Interviewer: A lysine with aromatic rings for company stands out in this site. What protein does it belong to?

Designer: Our target, bis(5'-nucleosyl)-tetraphosphatase [asymmetrical] from Parachlamydiaceae. Every structure and outcome here is computed, and none is measured.

Interviewer: The target sequence is: MTDSTQLDLSYGVIPLQKKDGEWHVFLIQMLAGYWSFPKGHPDKGETDIQAAKRELFEETGLSISQILFPQPLEEHYEFQRSGWRIRKSVYYFVAEVTGQVALQPTEIQNGKWVLLSEAIQHVTFPEGKALCRQIIQLLSQR

The starting minibinder, 64 residues long, is: DLEDLSLEELEARLARAEAYAEKVRKERKAAGLPEDKPELQSDAANDTIYYIQYLMRIYLAKLQ

This is the structural model for those sequences.
Amino acid sequence: MTDSTQLDLSYGVIPLQKKDGEWHVFLIQMLAGYWSFPKGHPDKGETDIQAAKRELFEETGLSISQILFPQPLEEHYEFQRSGWRIRKSVYYFVAEVTGQVALQPTEIQNGKWVLLSEAIQHVTFPEGKALCRQIIQLLSQR
Amino acid sequence: DLEDLSLEELEARLARAEAYAEKVRKERKAAGLPEDKPELQSDAANDTIYYIQYLMRIYLAKLQ
Repeated sequence: MTDSTQLDLSYGVIPLQKKDGEWHVFLIQMLAGYWSFPKGHPDKGETDIQAAKRELFEETGLSISQILFPQPLEEHYEFQRSGWRIRKSVYYFVAEVTGQVALQPTEIQNGKWVLLSEAIQHVTFPEGKALCRQIIQLLSQR
Repeated sequence: DLEDLSLEELEARLARAEAYAEKVRKERKAAGLPEDKPELQSDAANDTIYYIQYLMRIYLAKLQ
């Protein structure tokens, strides 16, 4: 079967803070109602980390204080749009963050810090749940 | 809340989202701009379409 396929690529940050010895992750609820991590499309000329930092700040007001792992984590999914098959890839830097939360109201209705150990129950998509498992694994090996 | 919608309501929301995307594509074509590509739409708009389709898949799976 031949169809029209396009690639879609976004960058983001899985924002972490350690409080009282326990990792917490910041989740955003998009206007449509699903919970996920901050991400978006790169602007022209941006590197992957530049796009991720900009989207994090624009959506949440948070800034990276330290990238915790040299390789970003990835999620991949597909959907249909206007007769195209869209293959989406998202690359997330796992990072400690600082700053005051200030959500972008045009796209985001809510945000919350949750214990990383409980994040899998809060993220909406199976791909995000798999990321939660990976982050917990990686942090346990440090 | 899209999670609260019936399958019929989800189909209607998907149809509206696709109609809007088609309107944007036509406007861009008329202006001599590239046709609508995923990177030319907001990331959130694309994920909303994914979410609607995800919810429809879950709904249909429960009928089996």

How do they meet?

Designer: Mostly through the binder's second helix. Its Asp43 and Asp47 form salt bridges with that lysine, target Lys39, while its Tyr50, Tyr51 and Tyr54 gather around target Phe125. Each candidate mutates the baseline, the best binder so far, and is compared with it.

Interviewer: Tell me what threonine in place of Asp47 does to affinity for the target.

Designer: Leaves it about unchanged, by prediction. Aspartate pairs with target Lys39 and hydrogen-bonds to Tyr77. Threonine stays against target Tyr34, hydrogen-bonds to Lys39 and trades the Tyr77 bond for contact with Phe125, which may compensate.

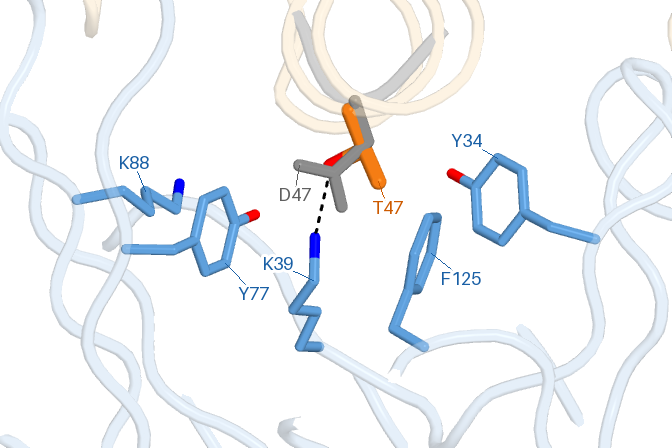
Threonine (orange) in place of Asp47 (gray), with target Tyr34, Lys39, Tyr77 and Phe125 in blue. The close-ups each come from a single predicted structure, whose polar contacts are dashed; the text goes by what most predictions agree on, which may be fewer bonds.

Interviewer: Does the candidate with asparagine in place of Asp47 hold on more tightly?

Designer: Seemingly not; its modelled grip stays similar. The amide hydrogen-bonds to target Lys39 and Tyr77, so a neutral polar group appears sufficient. The baseline keeps aspartate.

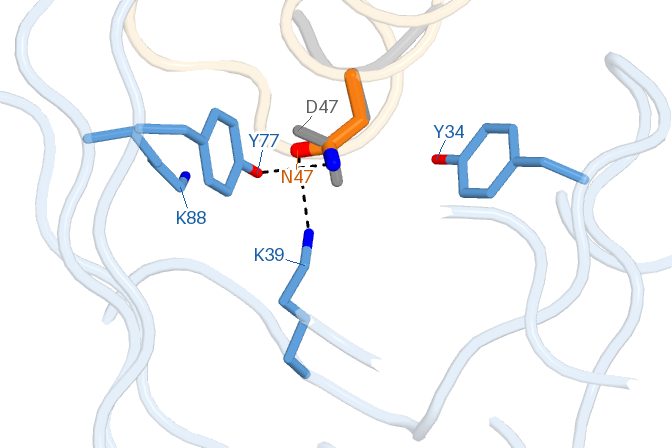
Asparagine in place of Asp47, with target Tyr34, Lys39, Tyr77 and Lys88.

Interviewer: How's binding affected by asparagine in place of Pro38, in the loop between the helices?

Designer: It isn't, really, in the prediction. Proline's packing against target Gln6, Asp8 and Ile86 gives way to a hydrogen bond with the Leu7 backbone, perhaps an even trade. Proline stays.

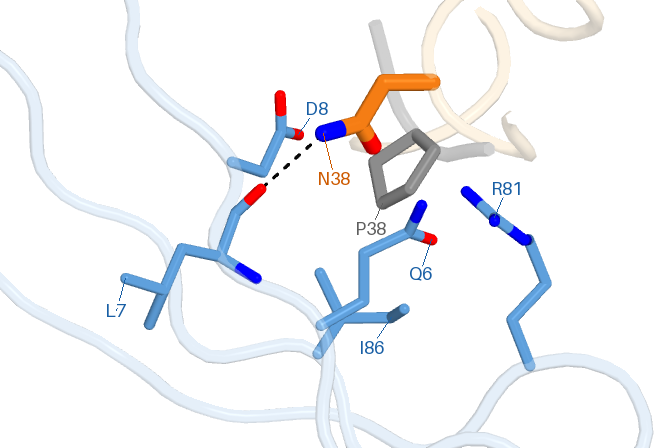
Asparagine in place of Pro38, with target Gln6, Leu7, Asp8 and Ile86.

Interviewer: Do tyrosine in place of Glu22 and arginine in place of Gln53, one in each helix, leave affinity intact?

Designer: Yes, predicted affinity is intact. Glutamate grazes target Ser82, and tyrosine finds no lasting partner. Arginine reproduces glutamine's packing and hydrogen bond at target Gln80. Neither mutation is kept.

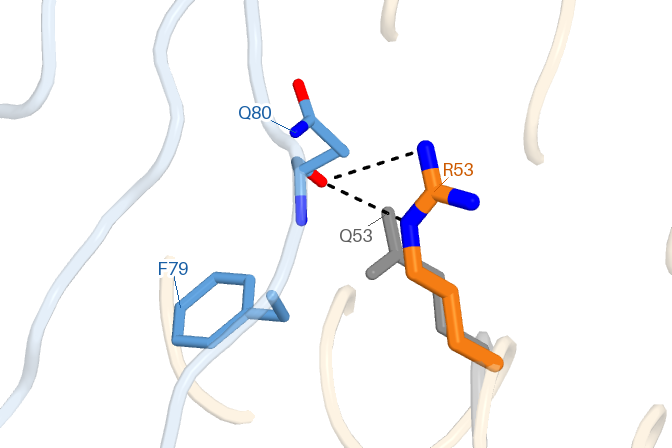
Arginine in place of Gln53, with target Phe79 and Gln80.

Interviewer: Tell me what asparagine in place of Tyr51 does to affinity.

Designer: Lowers it, as computed. The ring spans target Ala32, Tyr34, Thr124 and Phe125. Asparagine reaches only Tyr34 and Phe125, and is probably too small and polar to cover this patch.

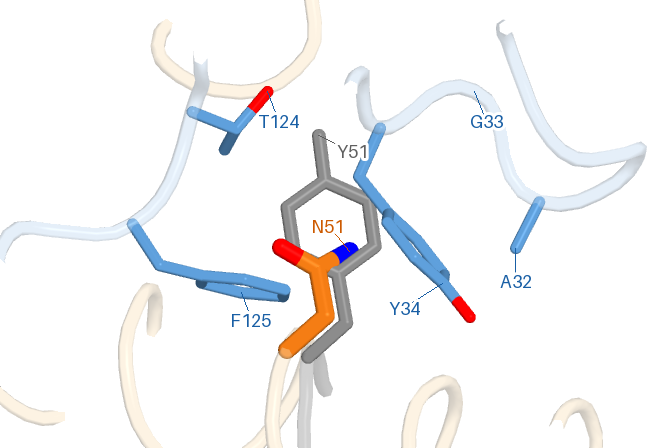
Asparagine in place of Tyr51, with target Ala32, Tyr34, Thr124 and Phe125.

Interviewer: With arginine in place of Ser42, in the loop, does the binder hold on more tightly?

Designer: Seemingly not; the expected grip is similar. Serine only brushes target His41, whereas arginine forms a salt bridge with Glu107. The cost of immobilizing a long side chain may cancel the gain, and serine stays.

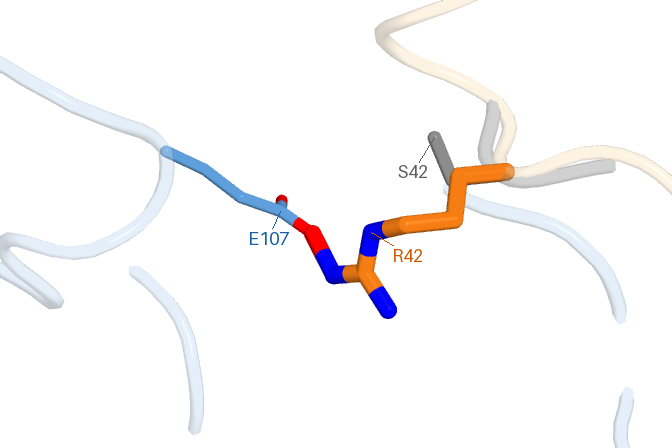
Arginine in place of Ser42, with target Glu107.

Interviewer: How's binding affected by serine in place of Tyr50?

Designer: Negatively, the prediction says. Tyrosine nestles among target Tyr77, Phe79 and Phe125 and hydrogen-bonds to Glu127. Serine retains only the Phe79 contact, presumably leaving that aromatic pocket underfilled.

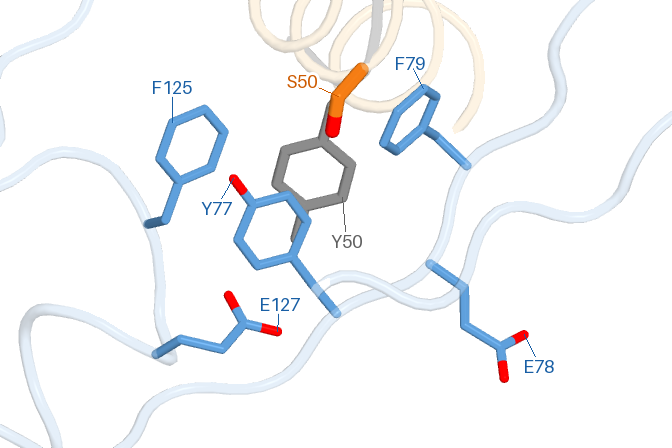
Serine in place of Tyr50, with target Tyr77, Phe79, Phe125 and Glu127.

Interviewer: Do leucine in place of Lys29 and lysine in place of Ala44 leave affinity intact?

Designer: No, predicted affinity actually increases, and both enter the baseline. Position 29, in the first helix, has no stable target contact either way. In the second helix, alanine hardly reaches the target, whereas lysine lies against target Met30, hydrogen-bonds to the Lys39 backbone and pairs with Glu59. That reach and complementary charge could explain the gain, but neither mutation appears alone.

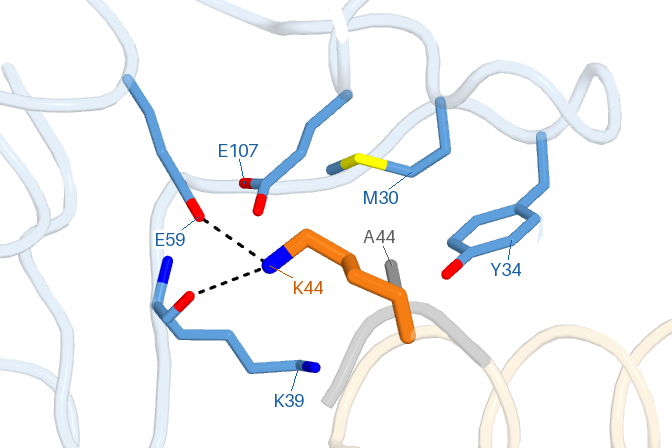
Lysine in place of Ala44, with target Met30, Lys39 and Glu59.

Interviewer: Tell me what proline in place of Ala17, in the first helix, does to affinity.

Designer: Raises it, in the model, so proline joins the baseline. Alanine has no steady partner, and proline merely skims target Ala32. However, binder Arg16 now hydrogen-bonds to the target's Leu31 backbone and rests against Ala32 and Gly33, while binder Glu18 and Gln41 lose hydrogen bonds. Proline restricts the backbone and may reseat the helix.

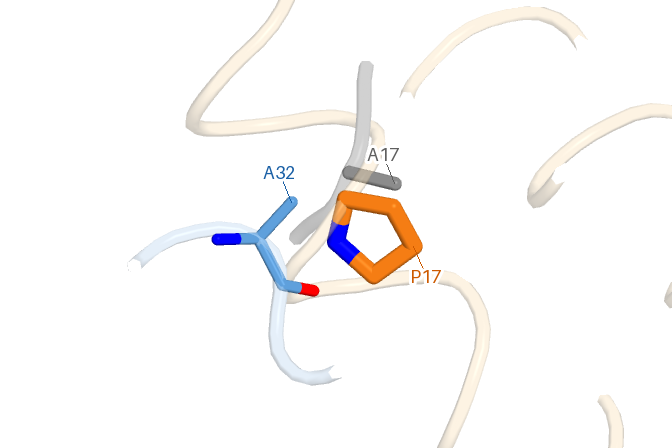
Proline in place of Ala17, with target Ala32 and the old binder laid onto the new pose.

Interviewer: Does the candidate with arginine in place of Tyr50 hold on more tightly?

Designer: Seemingly not; its predicted grip loosens sharply. Arginine touches the same target rings and forms a salt bridge with Glu127, so local contacts hardly explain it. Binder Arg16 loses its hold, though, suggesting that a ring at position 50 supports the wider pose.

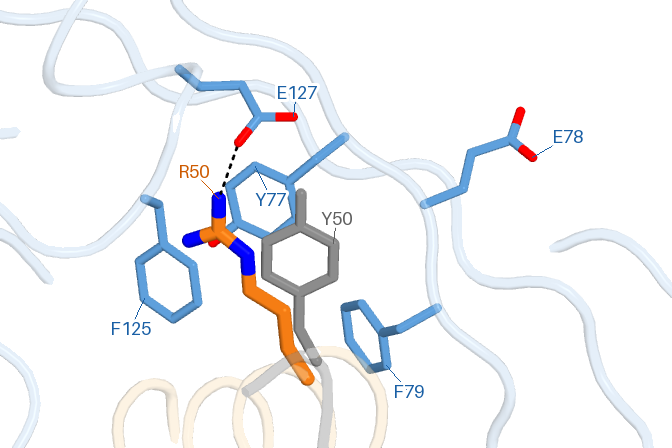
Arginine in place of Tyr50, with target Tyr77, Phe79, Phe125 and Glu127.

Interviewer: How's binding affected by valine in place of Leu2, in the N-terminal loop?

Designer: It isn't, really, as modelled. Both hydrophobic side chains just graze target Thr124. Binder Asp1 gains a salt bridge with target Lys129, to no evident benefit, and leucine stays.

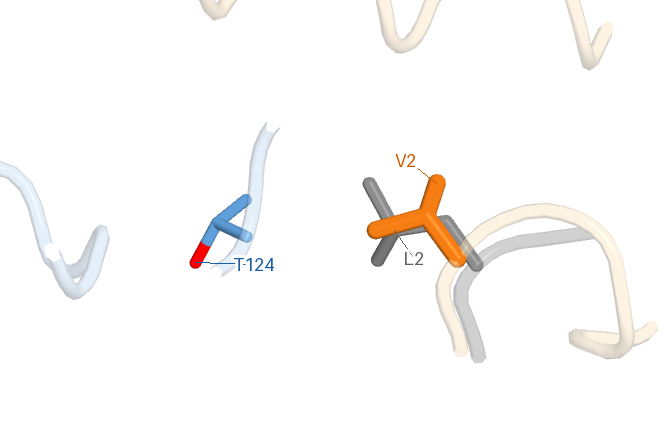
Valine in place of Leu2, with target Thr124.

Interviewer: Do tryptophan in place of Leu2 and glutamate in place of Pro38 leave affinity intact?

Designer: No, computed affinity drops. Tryptophan gains packing and a backbone hydrogen bond at target Thr124. Proline, in this baseline, lies against target Gln6, Trp84 and Ile86, while glutamate scarcely reaches Trp84. Binder Tyr50 also loses packing against target Glu127. Either mutation could be responsible.

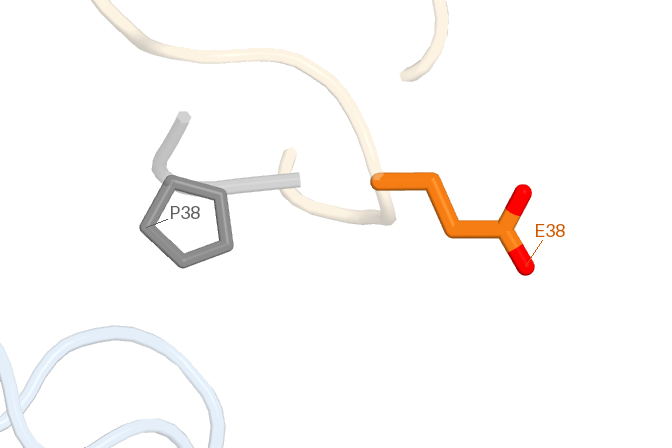
Glutamate in place of Pro38, with the old binder laid onto the new pose.

Interviewer: Tell me what tyrosine in place of Glu39, in the connecting loop, does to affinity.

Designer: Leaves it much the same, by prediction. Glutamate brushes target Gln6, and tyrosine settles against Gln6 and Trp84. Extra packing here apparently adds little, so the baseline stands.

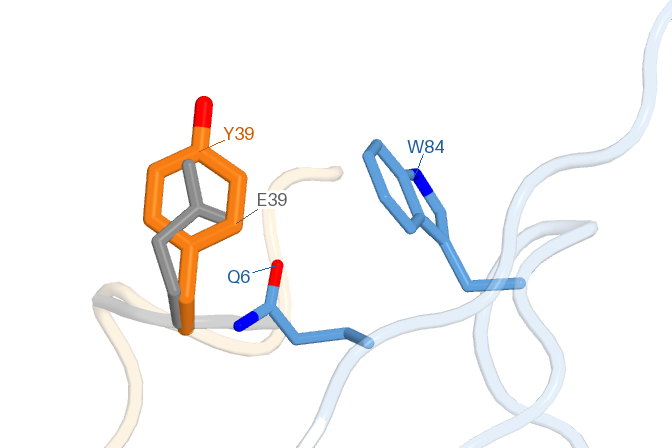
Tyrosine in place of Glu39, with target Gln6 and Trp84.

Interviewer: With asparagine in place of Leu2, does the binder hold on more tightly?

Designer: Seemingly not; its modelled grip is far looser. Leucine's light touch on target Thr124 gives way to a hydrogen bond with the Ala32 backbone, and binder Arg16 loses its contacts there. Since valine is tolerated, a small polar residue may favor a competing arrangement.

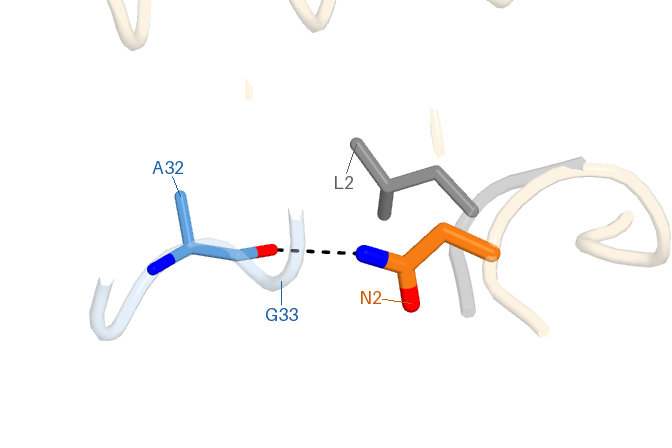
Asparagine in place of Leu2, with target Ala32 and Gly33 and the old binder laid onto the new pose.

Interviewer: How's binding affected by lysine in place of Tyr20, in the first helix?

Designer: Very negatively, in the prediction. Tyrosine covers target Leu31 and Ala32, but lysine finds no steady contact, and binder Arg16 lets go too. The ring probably holds this helix against a nonpolar patch ill suited to lysine's charge.

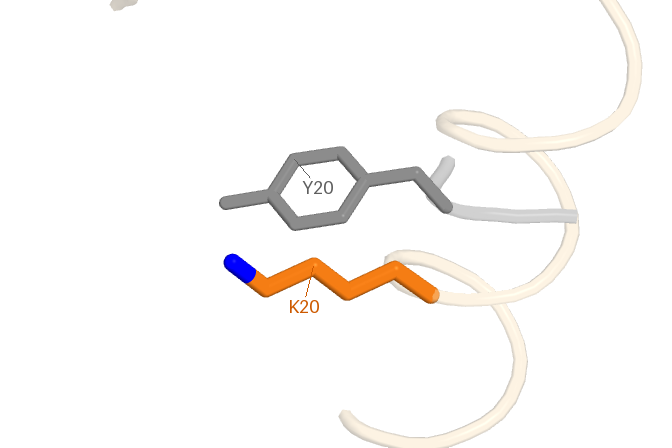
Lysine in place of Tyr20, with the old binder laid onto the new pose.

Interviewer: Do tryptophan in place of Pro17 and histidine in place of Gln53 leave affinity intact?

Designer: No, predicted affinity drops steeply. Tryptophan presses against target Ala32, and histidine keeps the bond to target Gln80 while adding contact with Phe79. Yet binder Arg16 again disengages. Losing proline may undo the helix's seating, although the two mutations cannot be separated.

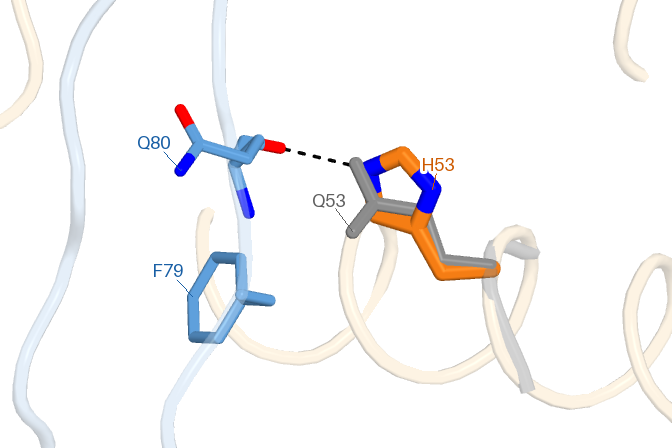
Histidine in place of Gln53, with target Phe79 and Gln80.

Interviewer: Which design comes out best?

Designer: The one carrying Pro17, Leu29 and Lys44, predicted to bind far better than the start, with a confidently modelled interface. Its sequence is: DLEDLSLEELEARLARPEAYAEKVRKERLAAGLPEDKPELQSDKANDTIYYIQYLMRIYLAKLQ

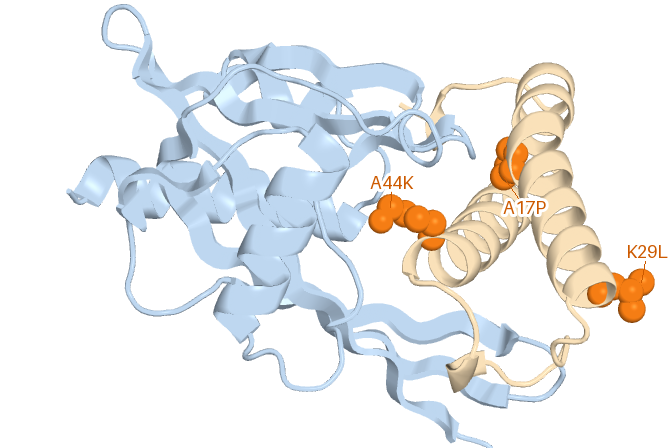
The final complex, target pale blue and binder pale orange, with the mutated side chains as orange spheres.

Interviewer: So what does this target want from a binder?

Designer: The predictions favor aromatic rings at binder positions 50 and 51, around target Phe125, and at 20, beside target Leu31 and Ala32. They favor Pro17, with Arg16 against that same target loop; every steep loss coincides with Arg16 letting go.

They also favor binder Lys44 facing target Glu59, at least alongside Leu29. Binder Asp43 pairs with target Lys39 and Lys88, and binder Tyr54 covers target Phe125 and Pro126, though neither is varied. Position 47 accepts aspartate, asparagine or threonine.

They argue against small polar residues at 50 or 51, arginine at 50, lysine at 20 and asparagine at 2, and against assuming that an added salt bridge or hydrogen bond is a gain.